# Shaping a minibinder around a tyrosine and its neighbouring loops

A tyrosine on a strand marks this site on the gamma-butyrobetaine hydroxylase-like N-terminal domain-containing protein from a Planctomycetota bacterium. The site also includes loops with acidic side chains and exposed backbone.

Target sequence: MSTLVGLRRDGAAICFTWQDGVEACLMPRALRVVCPCAHCVSEVTGRRLLDPATVPDDLGLVDMQPVGNYAYRLLFDDGHDSGIFRLELLHEMSRAADGSAS

Starting minibinder, 93 residues: GGEFEDQLNKILKLFKKKKIPKKDISIIIDLVKVGFDILDPDDEDMEKKMENDFKKYISKEIAKLIIKLIKYVKKNGSKKQRIIFILELIKLQ

Predicted structure:
Amino acid sequence: MSTLVGLRRDGAAICFTWQDGVEACLMPRALRVVCPCAHCVSEVTGRRLLDPATVPDDLGLVDMQPVGNYAYRLLFDDGHDSGIFRLELLHEMSRAADGSAS
Amino acid sequence: GGEFEDQLNKILKLFKKKKIPKKDISIIIDLVKVGFDILDPDDEDMEKKMENDFKKYISKEIAKLIIKLIKYVKKNGSKKQRIIFILELIKLQ
């Protein structure tokens, strides 16, 4: 698993740079639709409770707060602020978006 | 009953006594979910880091009890106990 070495905003996007050379910029909507919190994912079934059609195309990210050295809490401008995204998830999303990763 | 139920009930009583805001309970629930992913029942490496994150919302006493219960449930390998723990916290909202 790779270490996060850079985190910056680029317009509405959030850009991640990883020690393994993966780089990607992710839109807040892409993060929001996969939010792992208990409001978005059923603890009993594991199914997504959030309907992605309800998430605006122009969703913004208000803040990213470090949680220890293992995650970030993301605060979205739709008022959703309970999502804690582990670095492993952010790395997986970065790899998927990085056309040079394989 | 058992040790899981005793520890869970202790945690729930403390949440009710301290009257933790519902917004904070939501964040605590998701920290608990992360704890199930990253805490090792046989290792103390991540415990202090998670305790510090829980302490932003709850007392050190409650944070330690939560971490202890997460580790207990992980050691047992019980998906049912994890689900019960999370659902009981959701009920506090």

All structures and binding effects described here were computed, not measured in a laboratory. Each variant was built on the baseline, the best design up to that point, and every replacement was in the binder.

## Helices 2 and 3

The first variant, S26Y with I27Y on helix 2, left predicted binding about the same. Y26 traded a hydrogen bond to target H39 for packing, while Y27 kept contact with target R73, reached S82 and hydrogen-bonded to D81. The extra contacts brought no clear benefit, and neither tyrosine was kept.

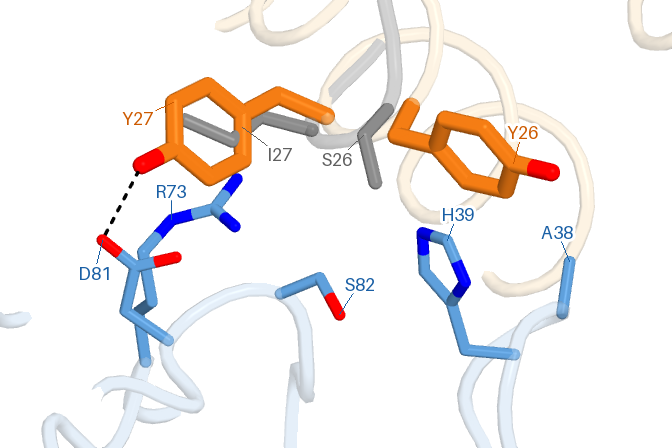
S26Y and I27Y near target H39, R73, D81 and S82, with old side chains gray, new ones orange and target residues blue. The close-ups each come from a single predicted structure, whose polar contacts are dashed; the text goes by what most predictions agree on, which may be fewer bonds.

M46Y with D53F, on helix 3, was predicted to bind much more weakly. Binder M46 had rested on target Y70, and D53 had hydrogen-bonded to that tyrosine and the target's G68 backbone. Phenylalanine cannot make those bonds, a plausible cause, although the variant could not be placed reliably.

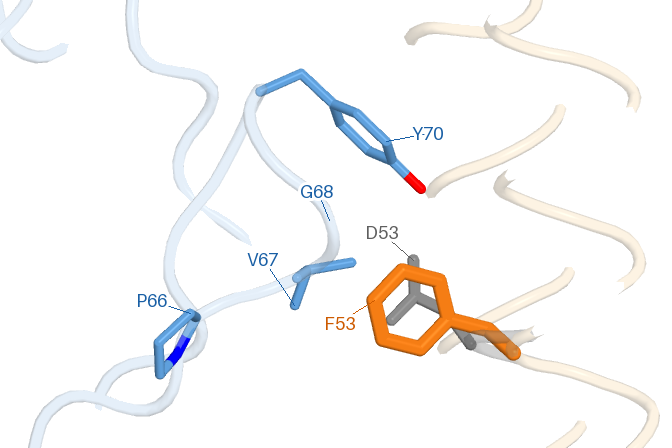
D53F beside target V67, G68 and Y70.

I27V with D30N made predicted binding much stronger, and this variant became the baseline. V27 touched target S82 as well as R73. N30 retained the aspartate's contacts with target C37, I84 and the A38 backbone, and added a hydrogen bond to the S82 backbone. Elsewhere, binder K33 gained contact with target C37, and binder S26 lost its bond to target H39. An amide can donate a hydrogen bond where a carboxylate cannot, which may explain the gain, though valine may have contributed.

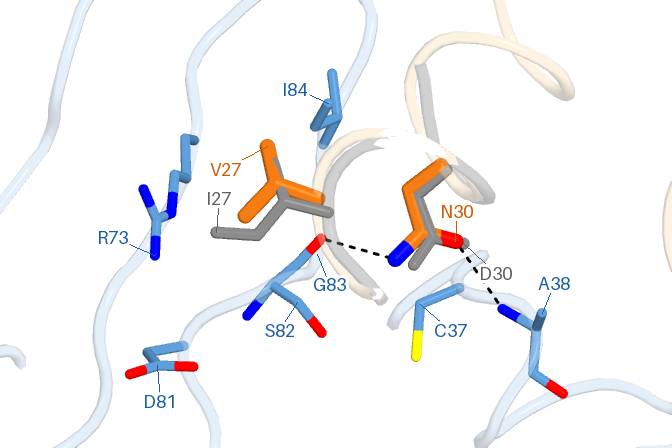
I27V and D30N among target C37, A38, R73, S82 and I84.

## Helix 5 and the far end of helix 2

For I83L with I86Y, the predicted effect was strongly negative. Both helix 5 positions kept their partners on the target's E43–V44 loop, but binder R82 lost its salt bridge to E43, and binder K33 lost contact with target C37 and A38. The new shapes may have disturbed their neighbours.

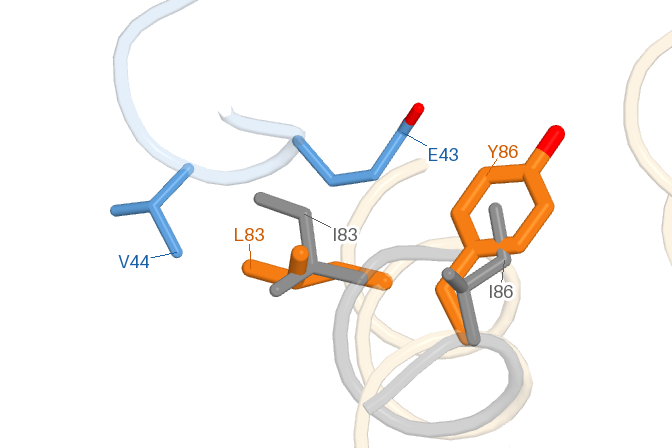
I83L and I86Y against target E43 and V44.

D37R with L87F was predicted to bind far more weakly. Binder D37 had lain against target R86, and binder L87 had grazed target V44. No dependable bound structure emerged, so repulsion between arginines and crowding by phenylalanine are only possibilities.

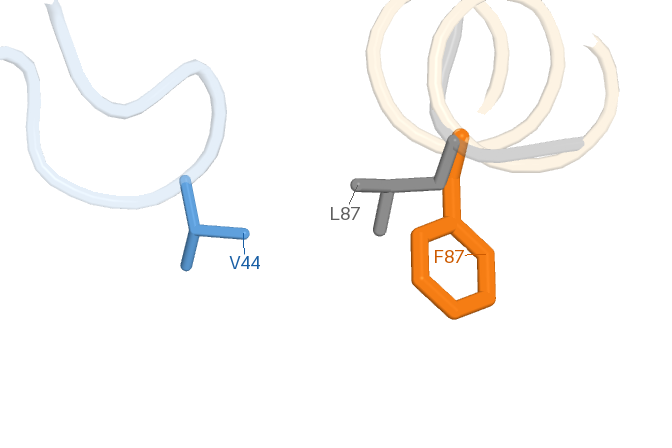
L87F near target V44, with the variant laid onto the baseline's pose.

With I38F and Q93Y, predicted binding was much weaker. F38 still met target Y70 but lost R86, while Y93, at the binder's terminus, settled against target H39. Binder S26 gained a hydrogen bond to target S82, yet binder D37 and M46 lost their packing against target R86 and Y70, respectively. The ring at position 38 may have been too bulky.

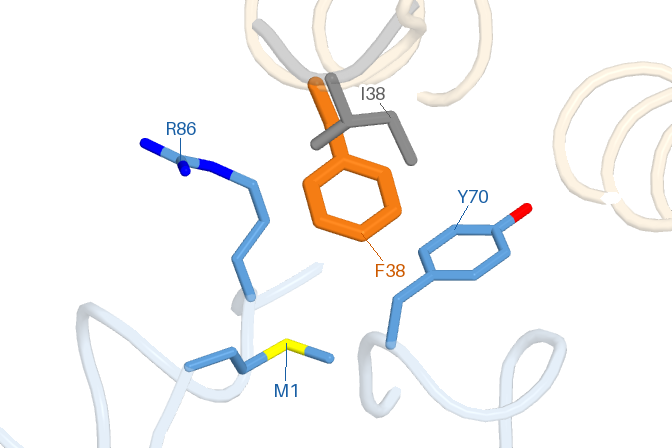
I38F beside target Y70 and R86.

## Along helix 2 and its flanks

V27Y with N30V had a large negative predicted effect. The model gave no trustworthy arrangement, but valine cannot reproduce the hydrogen bonds from binder N30 to the target's A38 and S82 backbone. Tyrosine at 27 had been tolerated in the first variant, which casts suspicion on N30V.

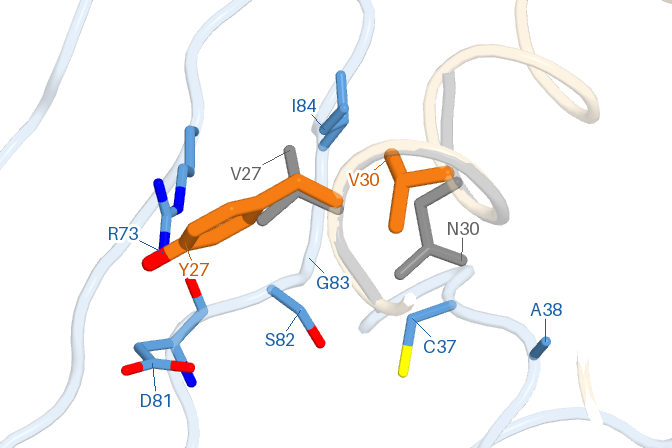
V27Y and N30V laid onto the baseline's pose, near target A38, R73, S82 and I84.

L31M with R82N was predicted to bind more weakly. Methionine preserved leucine's contact with target I84, whereas N82 on helix 5 gave up the salt bridge to target E43 and found no lasting partner. The missing charge pair is the likelier cause, though it was not tested alone.

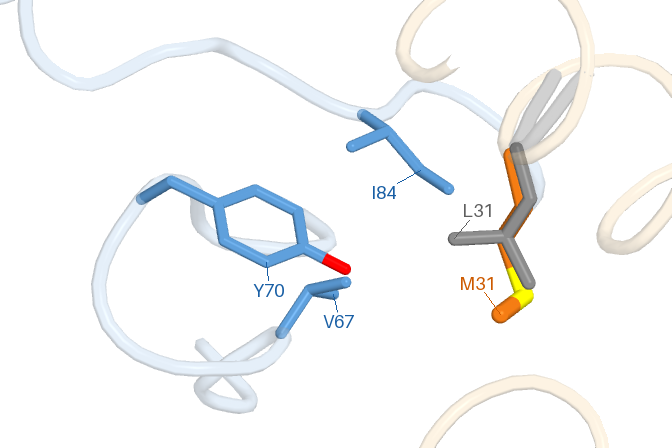
L31M near target V67, Y70 and I84.

S26A with K49Q made little difference to predicted binding, and the baseline stood. Position 26 only brushed target H39 and S82 either way. On helix 3, Q49 exchanged lysine's packing against target N69 for hydrogen bonds to it, apparently an even trade.

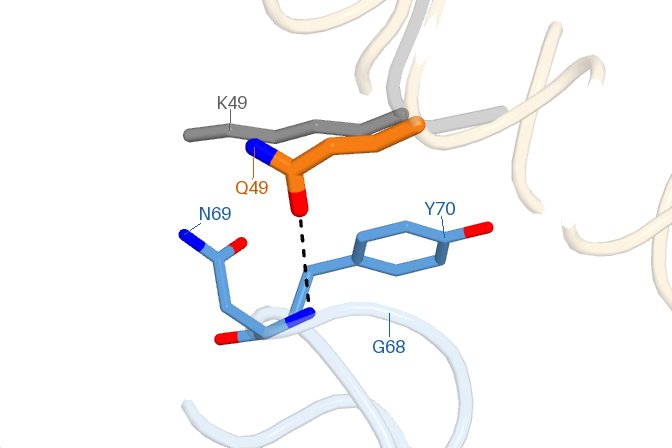
K49Q beside target G68, N69 and Y70.

The predicted effect of K18N with K33R was neutral, so neither was kept. Position 18, on helix 1, made no persistent target contact before or after. R33 maintained the salt bridge to target E43 and contact with A38, while exchanging contact with target C37 for a hydrogen bond to the P36 backbone.

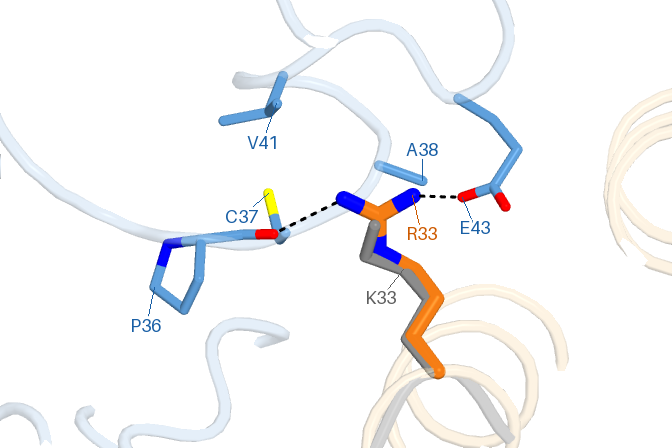
K33R among target P36, C37, A38 and E43.

S26I with N30D left predicted binding far weaker. I26 made fuller contact with target H39 and S82, but D30 lost the bond to the S82 backbone. Binder V27 and K33 also lost touch with target S82 and C37, respectively. This undid contacts gained in the third variant, strengthening the case for asparagine without clearing I26.

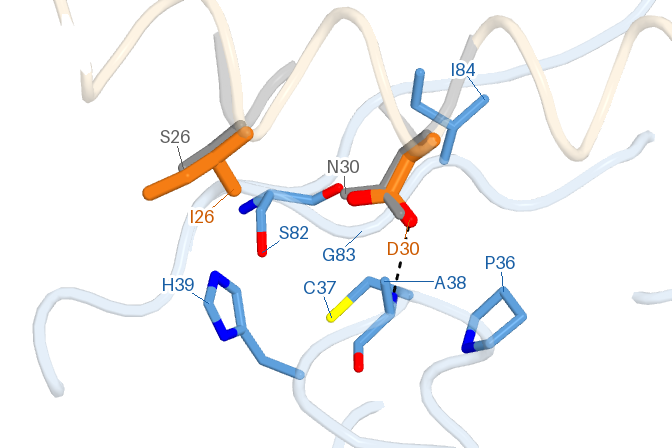
S26I and N30D near target C37, A38, H39, S82 and I84.

## The target's P36–E43 stretch and Y70

K33R with M46Y was predicted to bind about as tightly as the baseline and was not retained. R33 again reached the target's P36 backbone, and Y46 lay on target Y70 as methionine had. That tolerance suggests D53F was the main problem in the second variant.

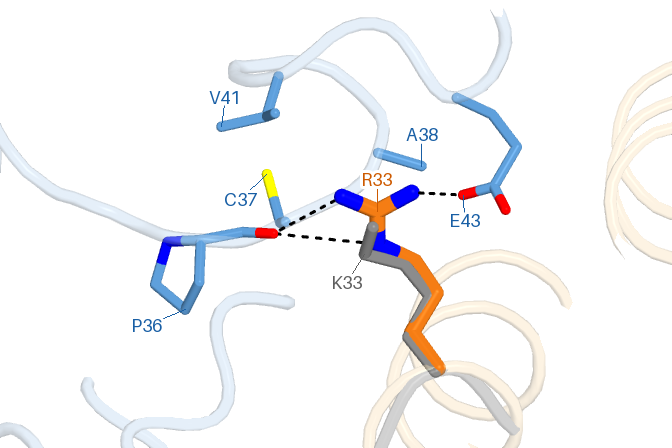
K33R facing target P36, A38 and E43.

K33R with K49I was predicted to bind more tightly and became the baseline. R33 made the same contacts as in the earlier arginine variants, while position 49 shifted from target N69 to Y70, whose ring suits a nonpolar neighbour. Because K33R had brought no gain in other pairings, isoleucine or the combination probably mattered.

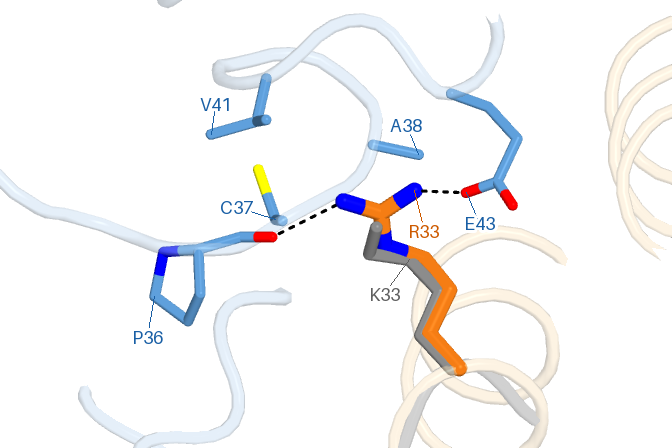
K33R alongside target P36, A38, V41 and E43.

V34M with I49S left predicted binding essentially unchanged, and neither was adopted. M34 kept valine's contacts with target Y70, I84 and R86, and S49 hydrogen-bonded to Y70. Binder R33 and the backbone of binder M50 gained hydrogen bonds, but binder D37 lost its salt bridge to target R86, and binder M46 left Y70. Gains and losses may have cancelled.

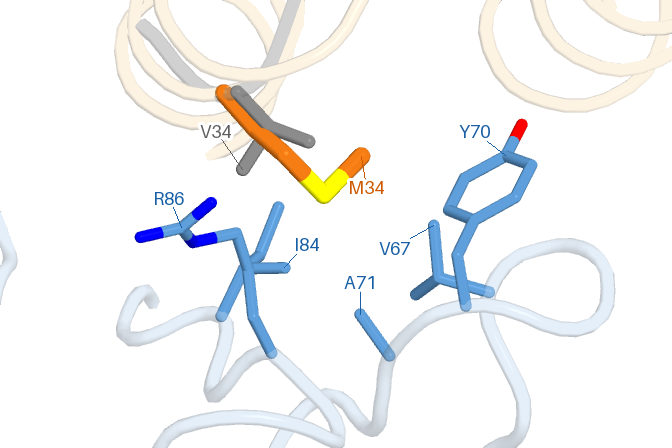
V34M among target Y70, I84 and R86.

For R33M with Q93T, the predicted effect was negative. M33 still touched target A38 but lost the P36 hydrogen bond and the E43 salt bridge, while T93 came into only faint contact with target H39. Losing arginine's polar contacts is the likelier explanation.

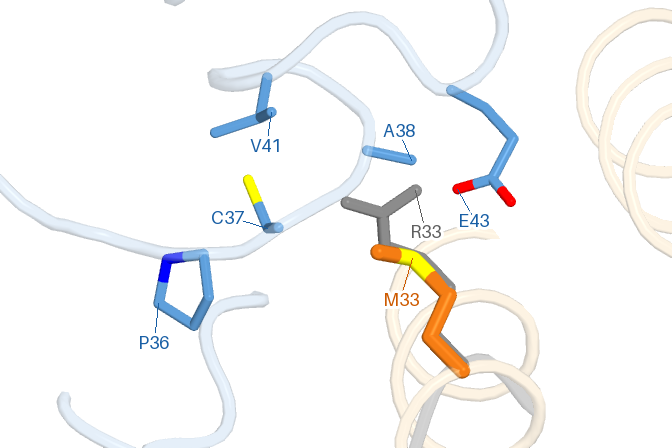
R33M near target P36, A38 and E43.

F15I with S26A produced no appreciable change in predicted binding, so the baseline stayed. Position 15 on helix 1 had no stable target partner in either form, and A26, much like serine, only skimmed the surface near target S82.

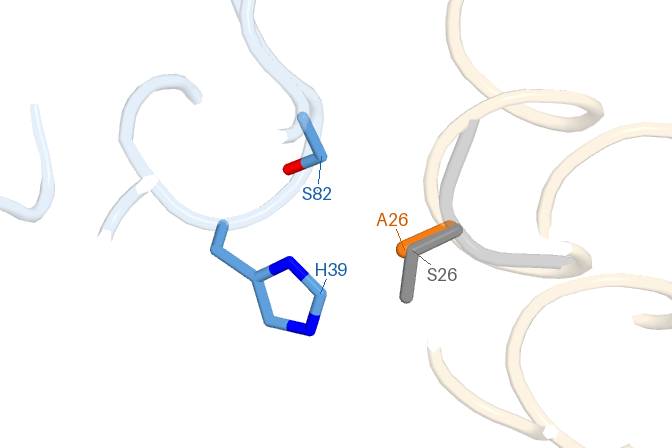
S26A beside target H39 and S82.

## The whole interface

The best design carried I27V, D30N, K33R and K49I, and was predicted to bind much more tightly than the start.

Final sequence: GGEFEDQLNKILKLFKKKKIPKKDISVIINLVRVGFDILDPDDEDMEKIMENDFKKYISKEIAKLIIKLIKYVKKNGSKKQRIIFILELIKLQ

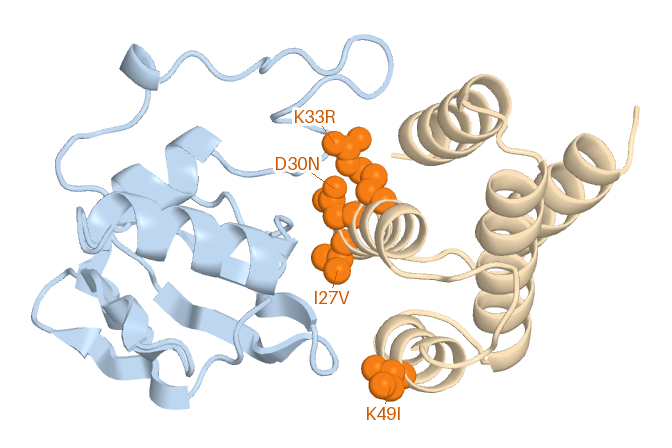
The final complex, with the target pale blue, the binder pale orange and side chains that differ from the start as orange spheres.

Replacements came in pairs, so preferences at single positions remain inferences. On binder helix 2, the predictions favor asparagine at 30, linking the target's A38 and S82 backbone, and lysine or arginine at 33, facing target E43. They also favor aliphatic side chains at 31, 34 and 38 over the target's I84 and Y70 patch, with aspartate at 37 beside target R86.

On helix 3, they favor surrounding target Y70 with nonpolar surface from positions 46, 49 and 50 while keeping the hydrogen bonds of binder D53, although 49 also accepted polar residues. On helix 5, they favor arginine at 82 and the original aliphatic residues at 83, 86 and 87 against target E43 and V44.

The changes to avoid are those that accompanied weaker predicted binding: aspartate or valine at 30, loss of positive charge at 33 or 82, arginine at 37, and aromatic rings at 38, 53, 86 or 87.